Changing a nanobody against FliS, round by round

The target is the bacterial flagellar secretion chaperone FliS: MMNNPYLEIMVANANPVRLVIMLYEKAINCLENALEIGDTEDFDMQRSKYEEMGRALEIISVLDAILDMEKGGEIAKNLREIYRSLTDELTYQMLKEDKERLEKVVKILKNLKSAWEEVERIHYGKAQKVAPGV

The starting nanobody, numbered sequentially along its chain: QVQLVETGGGLVQPGGSLKLSCAASGSISSIDAVGWYRQAPGKQRELVATMILGRFILSEDSVKGRFTISRDNAKNTVYLQMNSLKPEDTAVYYCNANNLMNPPLNYWGQGTQVTVSS

Folding the sequences together gives this model.
């Protein structure tokens, strides 16, 4: 029998992947804000765009840093390769902007978020809608 | 295993301040994220602020500039300094410690009530 009823209540109401999904949502929102600003000669808007891109870069770096390479196996290895490819691309974007490539980064993040949402549904959710396609 | 105990809640007038403490029964230095969530009556639990890897702070926009998360690793304690409190900040505040990868650790404290009375 469990010794701590508080822990049992909290396990029933919480899932450990929600933080990862929130990080994805924040990174996607930052990059979509940067895309919406677009090309501009306005200094304040240019600074805001690069602040948004920098925020997304930091979030992806955090996602990379929380991976458990000892126990995550091939999934952790594959995610690390993806995250480092995305951080390399975003770093290049801050030097030379390319809207189409930035849109691809957003699409990749959305696909990964959907995969985490499916993990959340399988492990913590009740019957939910089928995960959206790519 | 880590147990979390929140203290510092209470009744406060709008514009007031409170400091919440979350004392952990074990080391929190190896836990990916330790931070604060809140749940108002009839609403879902929402993130307030969390500190990831002891340095990156993720927080809700509505509390930025008013709430500050900090921690003391020697005391295994995480703090939430809440300034300029508003009636909409009224909620039960929960401490959370979360590791995604191994094992999935998602520990919650019992919560402490914060009431901002207008």
């Amino acid at each position: 029998m469990m010794n701590n009823p508080y822990l049992e209540i909290m396990v029933a109401n919480a899932n450990p992947v929600r933080l990862v999904i929130m990080l994805y949502e924040k990174a996607i929102n930052c990059l979509e804000n940067a895309l919406e600003i677009g090309d501009t000669e306005d200094f304040d808007m240019q600074r805001s765009k690069y602040e948004e891109m920098g925020r997304a870069l930091e979030i992806i770096s955090v996602l990379d840093a929380i991976l458990d390479m000892e126990k995550g196996g091939e999934i952790a290895k594959n995610l690390r390769e993806i995250y480092r490819s995305l951080t390399d691309e975003l770093t290049y974007q801050m030097l030379k902007e390319d809207k189409e490539r930035l849109e691809k980064v957003v699409k990749i993040l959305k696909n990964l978020k959907s995969a985490w949402e499916e993990v959340e549904r399988i492990h913590y959710g009740k019957a939910q809608k089928v995960a959206p396609g790519v | 295993q880590v147990q979390l105990v929140e203290t510092g809640g209470g009744l406060v007038q709008p514009g007031g301040s409170l400091k919440l403490s979350c004392a952990a029964s074990g080391s929190i230095s190896s836990i990916d994220a330790v931070g604060w969530y809140r749940q108002a009556p009839g609403k879902q639990r929402e993130l307030v602020a969390t500190m990831i890897l002891g340095r990156f702070i993720l927080s809700e926009d509505s509390v930025k500039g008013r709430f500050t998360i900090s921690r003391d690793n020697a005391k295994n304690t995480v703090y939430l300094q809440m300034n300029s409190l508003k009636p909409e900040d009224t909620a039960v505040y929960y401490c959370n410690a979360n590791n995604l990868m191994n094992p999935p650790l998602n520990y919650w404290g019992q919560g402490t009530q914060v009431t901002v009375s207008s």

All structures here are computed, as is every verdict on whether a change helps, harms or preserves binding; nothing was measured.

Round 1 makes Asn102→Arg/Leu105→Ile in the binder's CDR3. Asn102 rests against the target's Asp68 and Lys71, while Leu105 has no lasting contact. How would this variant fare against its parent, the best design so far?

Prediction: likely better, and it becomes the parent. The pose shifts, Arg102 hydrogen-bonds to the backbone of target Ala65, and binder Met101 reaches target Val20, although binder Asp61 loses its salt bridge to target Lys26. Ile105 stays uninvolved, so arginine's long reach is a plausible cause, but neither change is tested alone.

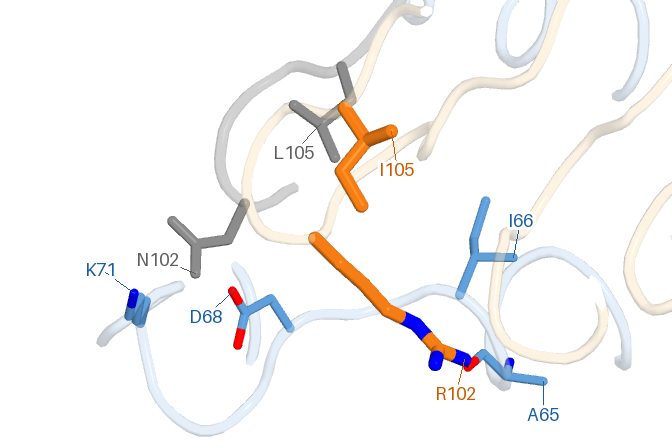
Asn102→Arg/Leu105→Ile near target Ala65, Asp68 and Lys71, with old side chains gray, new ones orange and target residues blue. The close-ups each come from a single predicted structure, whose polar contacts are dashed; the text counts only contacts that most of the models share.

Round 2 makes Asp32→Gly in CDR1, where the aspartate lies against the target's Ile66. Does the variant gain or lose predicted affinity?

Prediction: it loses a great deal. No reliable complex emerges. Glycine removes the side chain and frees the backbone, which may unsettle the loop.

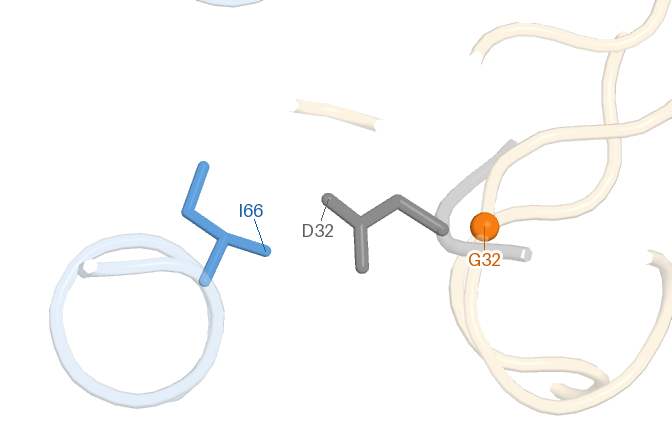
Asp32→Gly overlaid on the parent's pose, beside target Ile66.

Round 3 makes Asp32→Ile/Leu53→Phe. Asp32 touches the target's Ile66, and Leu53, in CDR2, covers its Val62, Ala65 and Ile66. Is the modelled binding tighter or looser?

Prediction: far looser, with no dependable placement on the target. A branched, nonpolar residue at 32 or a bulky ring at 53 may fit poorly; the pair cannot tell us which.

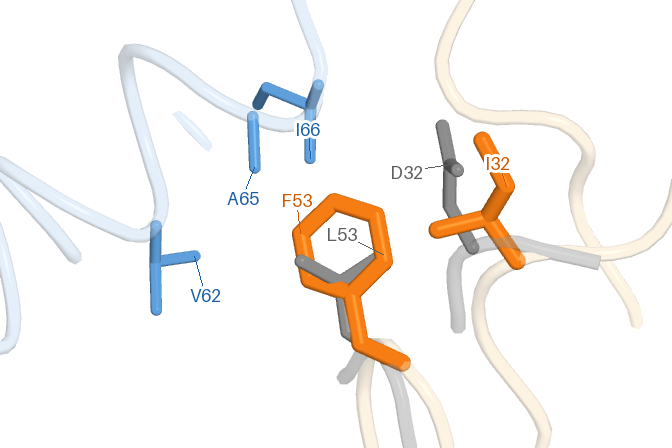
Asp32→Ile/Leu53→Phe overlaid on the parent's pose, by target Val62, Ala65 and Ile66.

Round 4 makes Asn98→Ala in CDR3, where the asparagine only grazes the target's Leu19. Good idea or bad idea for predicted binding?

Prediction: a very good idea, with a large gain, and this is the new parent. Ala98 holds no persistent contact itself. Binder Leu47 now meets target Leu19, while binder Tyr37 leaves target Ala14. Removing a polar amide from beside a greasy patch may let the surfaces settle together, and may spare the cost of stripping water from it.

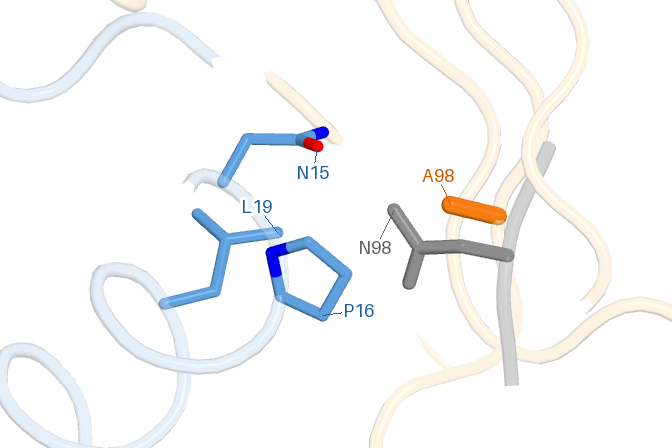
Asn98→Ala near target Asn15, Pro16 and Leu19.

Round 5 makes Asp32→Asn/Pro103→Phe. Asp32 leans on the target's Ile66, and Pro103, in CDR3, skims its Asp68 and Lys71. How is computed binding affected?

Prediction: positively, and both changes are carried forward. In a shifted pose, Phe103 lies against target Val17, Val119 and His123, while Asn32 only brushes Ile66. In the binder's framework, Tyr37 regains target Ala14, and Gln44 meets target Met10 and hydrogen-bonds to Asn13. An aromatic ring suits that largely nonpolar site, but this round cannot divide the credit.

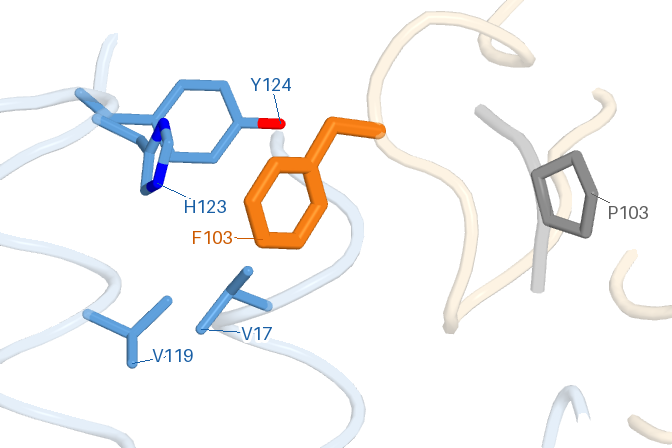
Pro103→Phe with the old binder overlaid on the new pose, by target Val17, Val119, His123 and Tyr124.

Round 6 makes Asn32→Asp, restoring the original residue where asparagine lightly touches the target's Ile66. Would you expect a stronger or weaker binder?

Prediction: weaker, so Asn32 stays. Asp32 presses on Ile66 again, but the pose moves. Binder Gln44 loses target Met10 and Asn13, and binder Arg45 loses a backbone hydrogen bond to Met10. Asparagine thus matters in its own right, perhaps because a neutral amide sits more easily than a charge beside isoleucine.

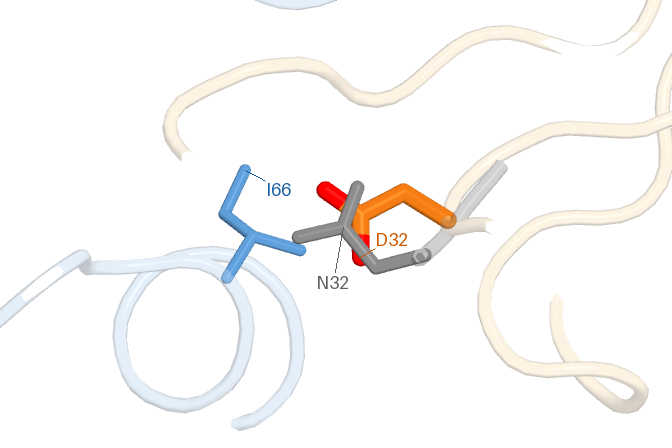
Asn32→Asp beside target Ile66.

Round 7 makes Phe103→Tyr, adding a hydroxyl to the ring that contacts the target's Val17, Val119 and His123. How would its modelled binding compare with the parent's?

Prediction: likely on par, and the parent keeps Phe103. Tyr103 sits against target His123 and Tyr124 and hydrogen-bonds to both, but gives up the valines. The polar gains may simply offset the lost nonpolar contact.

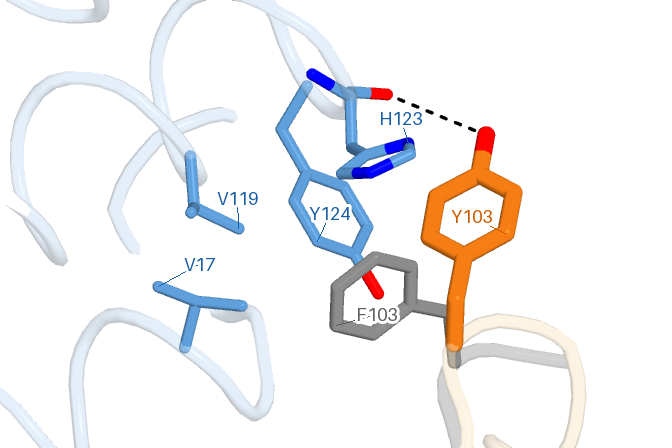
Phe103→Tyr among target Val17, Val119, His123 and Tyr124.

Round 8 makes Leu100→Val/Asn106→Asp in CDR3. Leu100 nestles among the target's Pro16, Leu19 and Ile66, and Asn106 also touches Pro16. Is predicted affinity gained or lost?

Prediction: much is lost. Val100 keeps Leu19 and Ile66 but no longer reaches Pro16, and binder Met101 loses target Val20. Asp106 still touches Pro16. The shorter valine may underfill the site, or the new charge may be unwelcome beside proline.

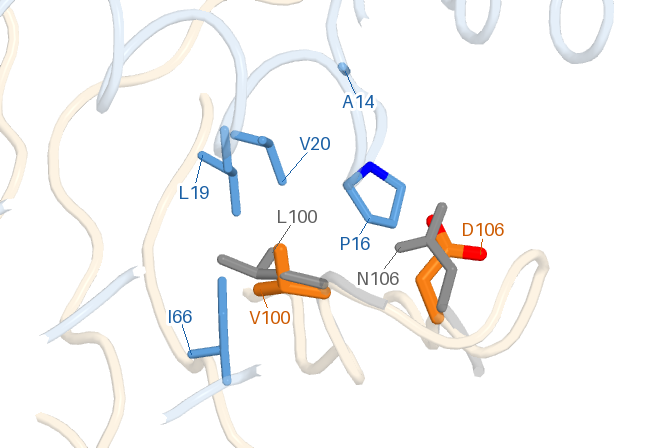
Leu100→Val/Asn106→Asp near target Pro16, Leu19, Val20 and Ile66.

Round 9 makes Leu100→Glu alone, at the same site among the target's Pro16, Leu19 and Ile66. Should we expect tighter or looser binding than the parent's?

Prediction: much looser. The binder finds no convincing position. These hydrophobic neighbors offer a carboxylate no partner, so burying it is probably costly.

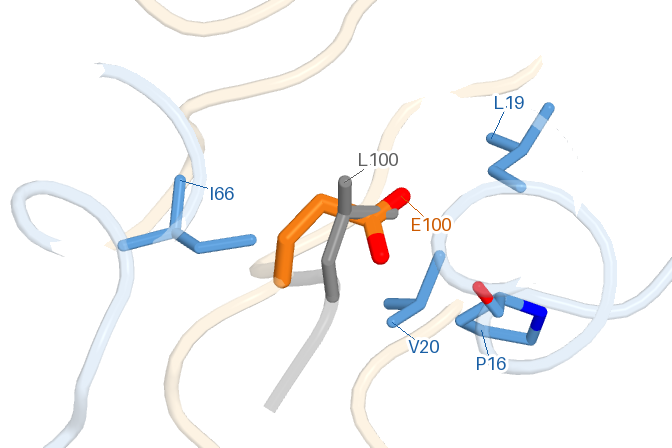
Leu100→Glu overlaid on the parent's pose, among target Pro16, Leu19, Val20 and Ile66.

Round 10 makes Ala98→Asn, returning the amide to a position where alanine now just brushes the target's Pro16. Is that good or bad for computed binding?

Prediction: bad, with a steep drop. Asn98 makes only glancing contact with target Ala14, Pro16 and Leu19. The pose shifts, undoing binder Gln44's contacts with target Met10 and Asn13 and binder Arg45's backbone bond to Met10. As in round 4, this position seems to act through how the whole binder sits.

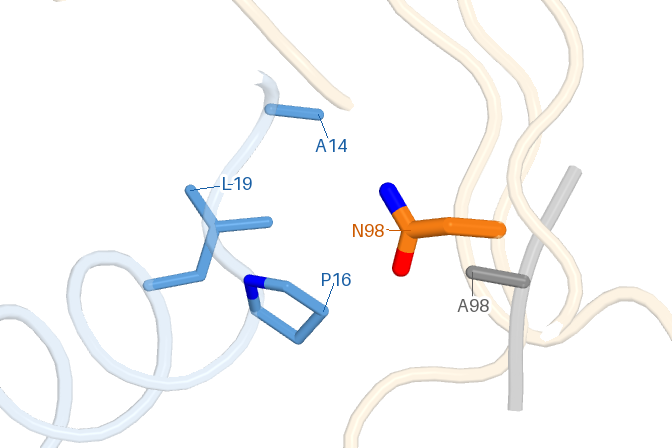
Ala98→Asn near target Ala14, Pro16 and Leu19.

Round 11 makes Asn32→Val/Leu100→Tyr. Asn32 grazes the target's Ile66, which Leu100 contacts along with Pro16 and Leu19. What happens to predicted binding?

Prediction: it suffers badly, and no trustworthy complex forms. Tyrosine may be too large for the leucine's site, or valine may disturb CDR1; the effects are not separated.

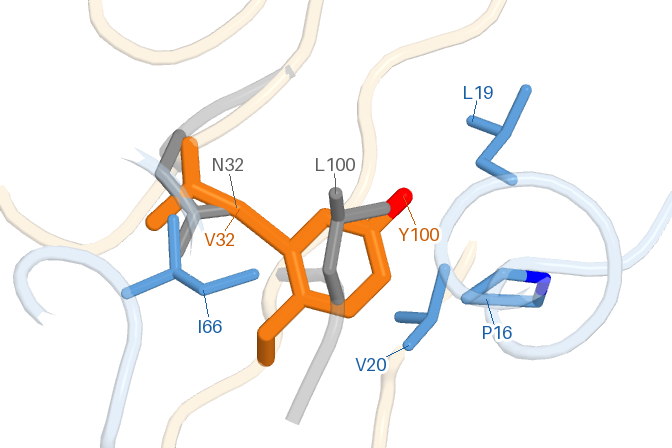
Asn32→Val/Leu100→Tyr overlaid on the parent's pose, by target Pro16, Leu19, Val20 and Ile66.

Round 12 makes Ser59→Asp in CDR2, where serine has faint contact with the target's Lys26. Would you call the modelled binder stronger or weaker?

Prediction: neither; it is comparable, and the parent is unchanged. Despite the opposite charges, Asp59 remains at the fringe of Lys26 without a salt bridge. Binder Leu58 picks up target Met22, and binder Lys64 no longer sits near the like-charged Lys26, with no evident net benefit.

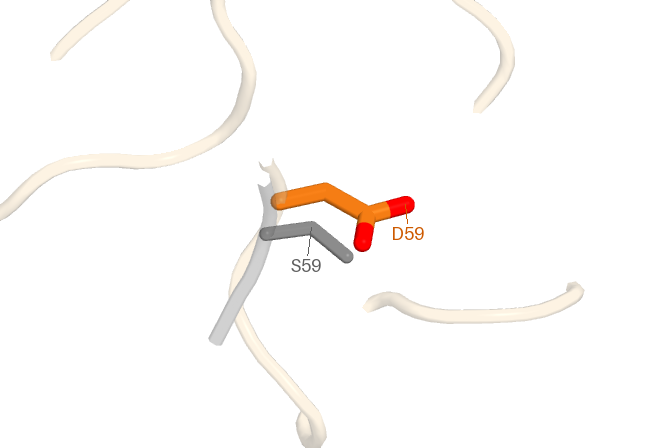
Ser59→Asp, with no target residue near enough to be drawn.

Round 13 makes Leu58→Val/Leu100→His. Leu58, in CDR2, lies on the target's Leu19, Leu23 and Lys26, and Leu100 on its Pro16, Leu19 and Ile66. How would the variant be expected to fare against the parent?

Prediction: likely far worse, with its placement left uncertain. Shortening one leucine and replacing the other with a polar ring may weaken the packing on both sides of target Leu19.

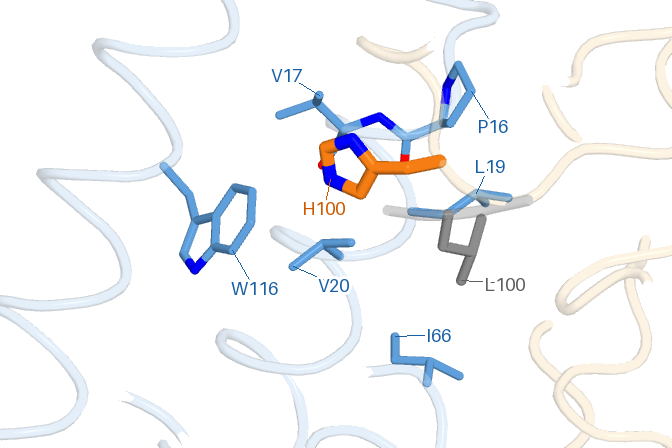
Leu100→His overlaid on the parent's pose, near target Pro16, Leu19, Val20 and Ile66.

Round 14 makes Thr50→Arg/Leu58→Phe in CDR2. Both original residues touch the target's Leu19, and Leu58 also meets its Leu23 and Lys26. Does computed affinity rise or fall?

Prediction: it falls sharply, and no credible pose remains. Both replacements add bulk, and arginine brings a charge to a nonpolar surface. Either could be responsible.

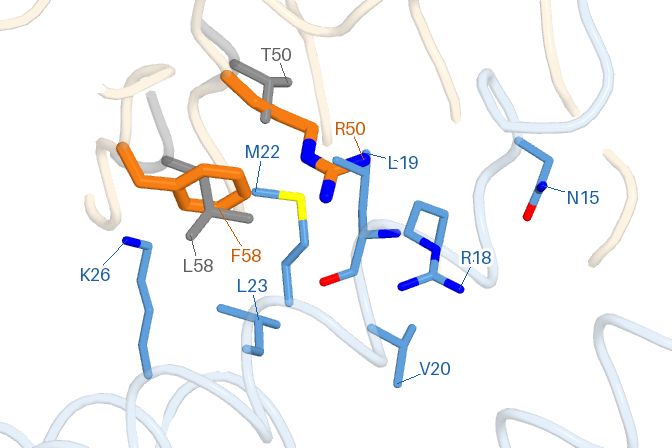
Thr50→Arg/Leu58→Phe overlaid on the parent's pose, near target Leu19, Met22, Leu23 and Lys26.

Round 15 makes Leu58→Val alone, shortening the side chain that spans the target's Leu19, Leu23 and Lys26. Is predicted binding tighter or looser?

Prediction: looser. Val58 loses Leu19 and only skims target Met22, Leu23 and Lys26, and binder Arg45's backbone bond to target Met10 disappears. Leucine's reach appears to matter. The loss is milder than in round 13, suggesting that His100 added harm there.

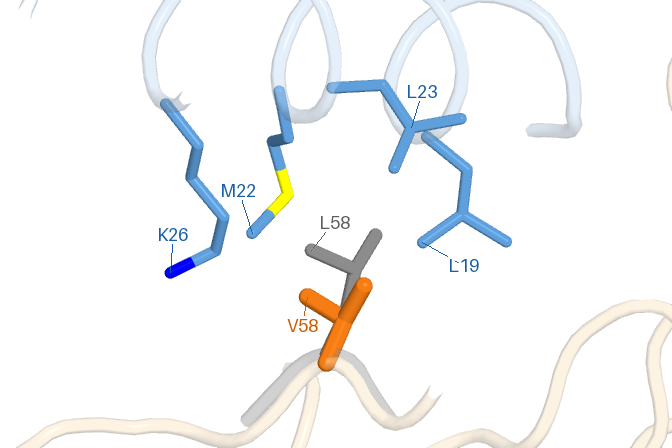
Leu58→Val facing target Leu19, Met22, Leu23 and Lys26.

Round 16 makes Leu58→Arg/Leu100→His. The leucines share the target's Leu19, with Leu58 extending to Leu23 and Lys26, and Leu100 to Pro16 and Ile66. Good move or bad for modelled binding?

Prediction: a very bad one, yielding no well-defined complex. Arg58 would put a positive charge near Lys26 and the target's leucines, but His100 is already suspect, so arginine's share is unknown.

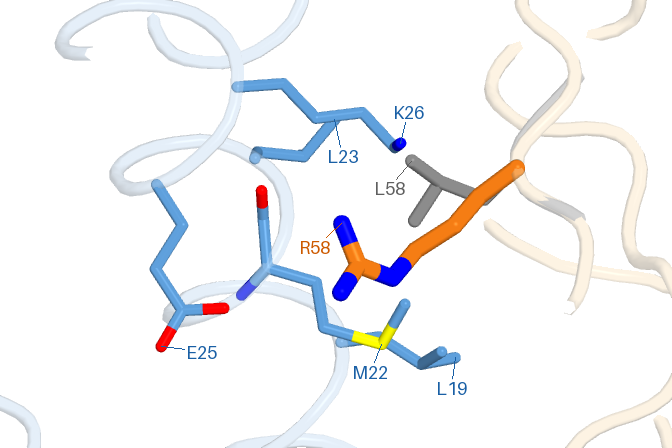
Leu58→Arg overlaid on the parent's pose, near target Leu19, Leu23, Glu25 and Lys26.

Round 17 makes Leu53→Tyr/Phe103→Tyr. Leu53 covers the target's Val62 and Ile66, and Phe103 its Val17, Val119 and His123. How does predicted binding respond?

Prediction: very negatively. Tyr53 contacts target Ala65 and Ile66 but loses Val62, while Tyr103 repeats its round 7 contacts. Since Tyr103 alone made little difference, Tyr53 is the likely cause, perhaps because a ring cannot sit where leucine does. That would also fit round 3.

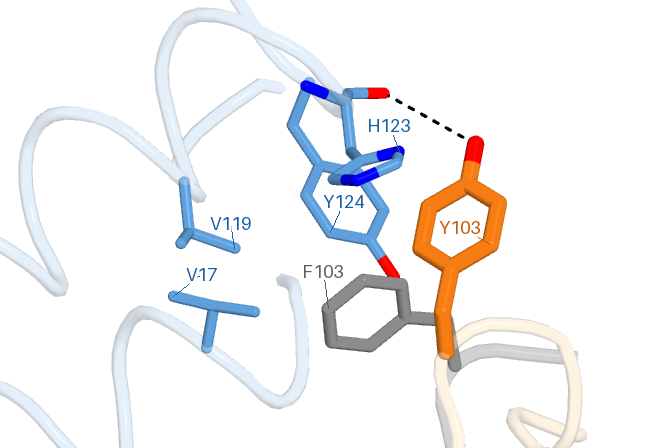
Phe103→Tyr beside target Val17, Val119, His123 and Tyr124.

The best design overall comes from round 5 and carries Asp32→Asn/Asn98→Ala/Asn102→Arg/Pro103→Phe/Leu105→Ile. It is predicted to bind far better than the starting nanobody, with a confidently modelled interface.

Its sequence: QVQLVETGGGLVQPGGSLKLSCAASGSISSINAVGWYRQAPGKQRELVATMILGRFILSEDSVKGRFTISRDNAKNTVYLQMNSLKPEDTAVYYCNAANLMRFPINYWGQGTQVTVSS

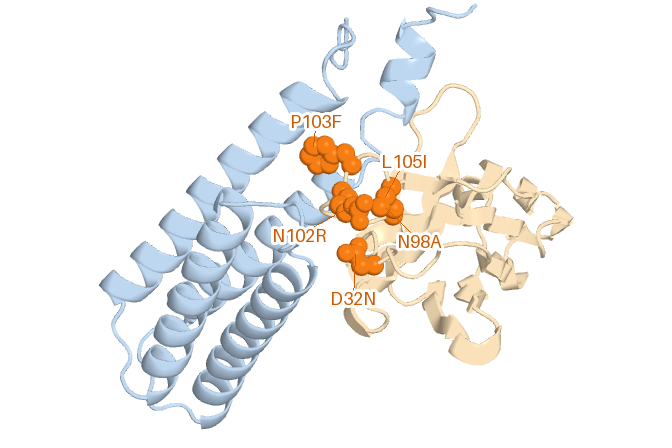
The final complex, with the target pale blue, the binder pale orange and side chains that differ from the start as orange spheres.

For FliS, the predictions favor close nonpolar packing over target Pro16, Leu19, Val20, Leu23, Val62 and Ile66. Leucine is the preferred residue among those tried at binder positions 53, 58 and 100, and the unvaried Leu47, Ile52, Phe56 and Met101 extend that surface. Around it, the models favor a small alanine at 98 and a neutral asparagine at 32, although neither makes much contact. An aromatic ring at 103, phenylalanine or tyrosine, reaches toward target His123. Arg102 forms a salt bridge with target Asp68 in the final model, though its own contribution is untested. Framework Gln44 and Arg45 hydrogen-bond to the target's Ile9 to Asn13 stretch, and several setbacks coincide with losing such bonds.

The predictions argue against charge at 100, shortening Leu58, asparagine at 98, and glycine or aspartate at 32. Rings at 53, 58 or 100 and arginine at 50 or 58 also look unfavorable, though these appear only in paired changes. An acid at 59, near target Lys26, brings no predicted gain.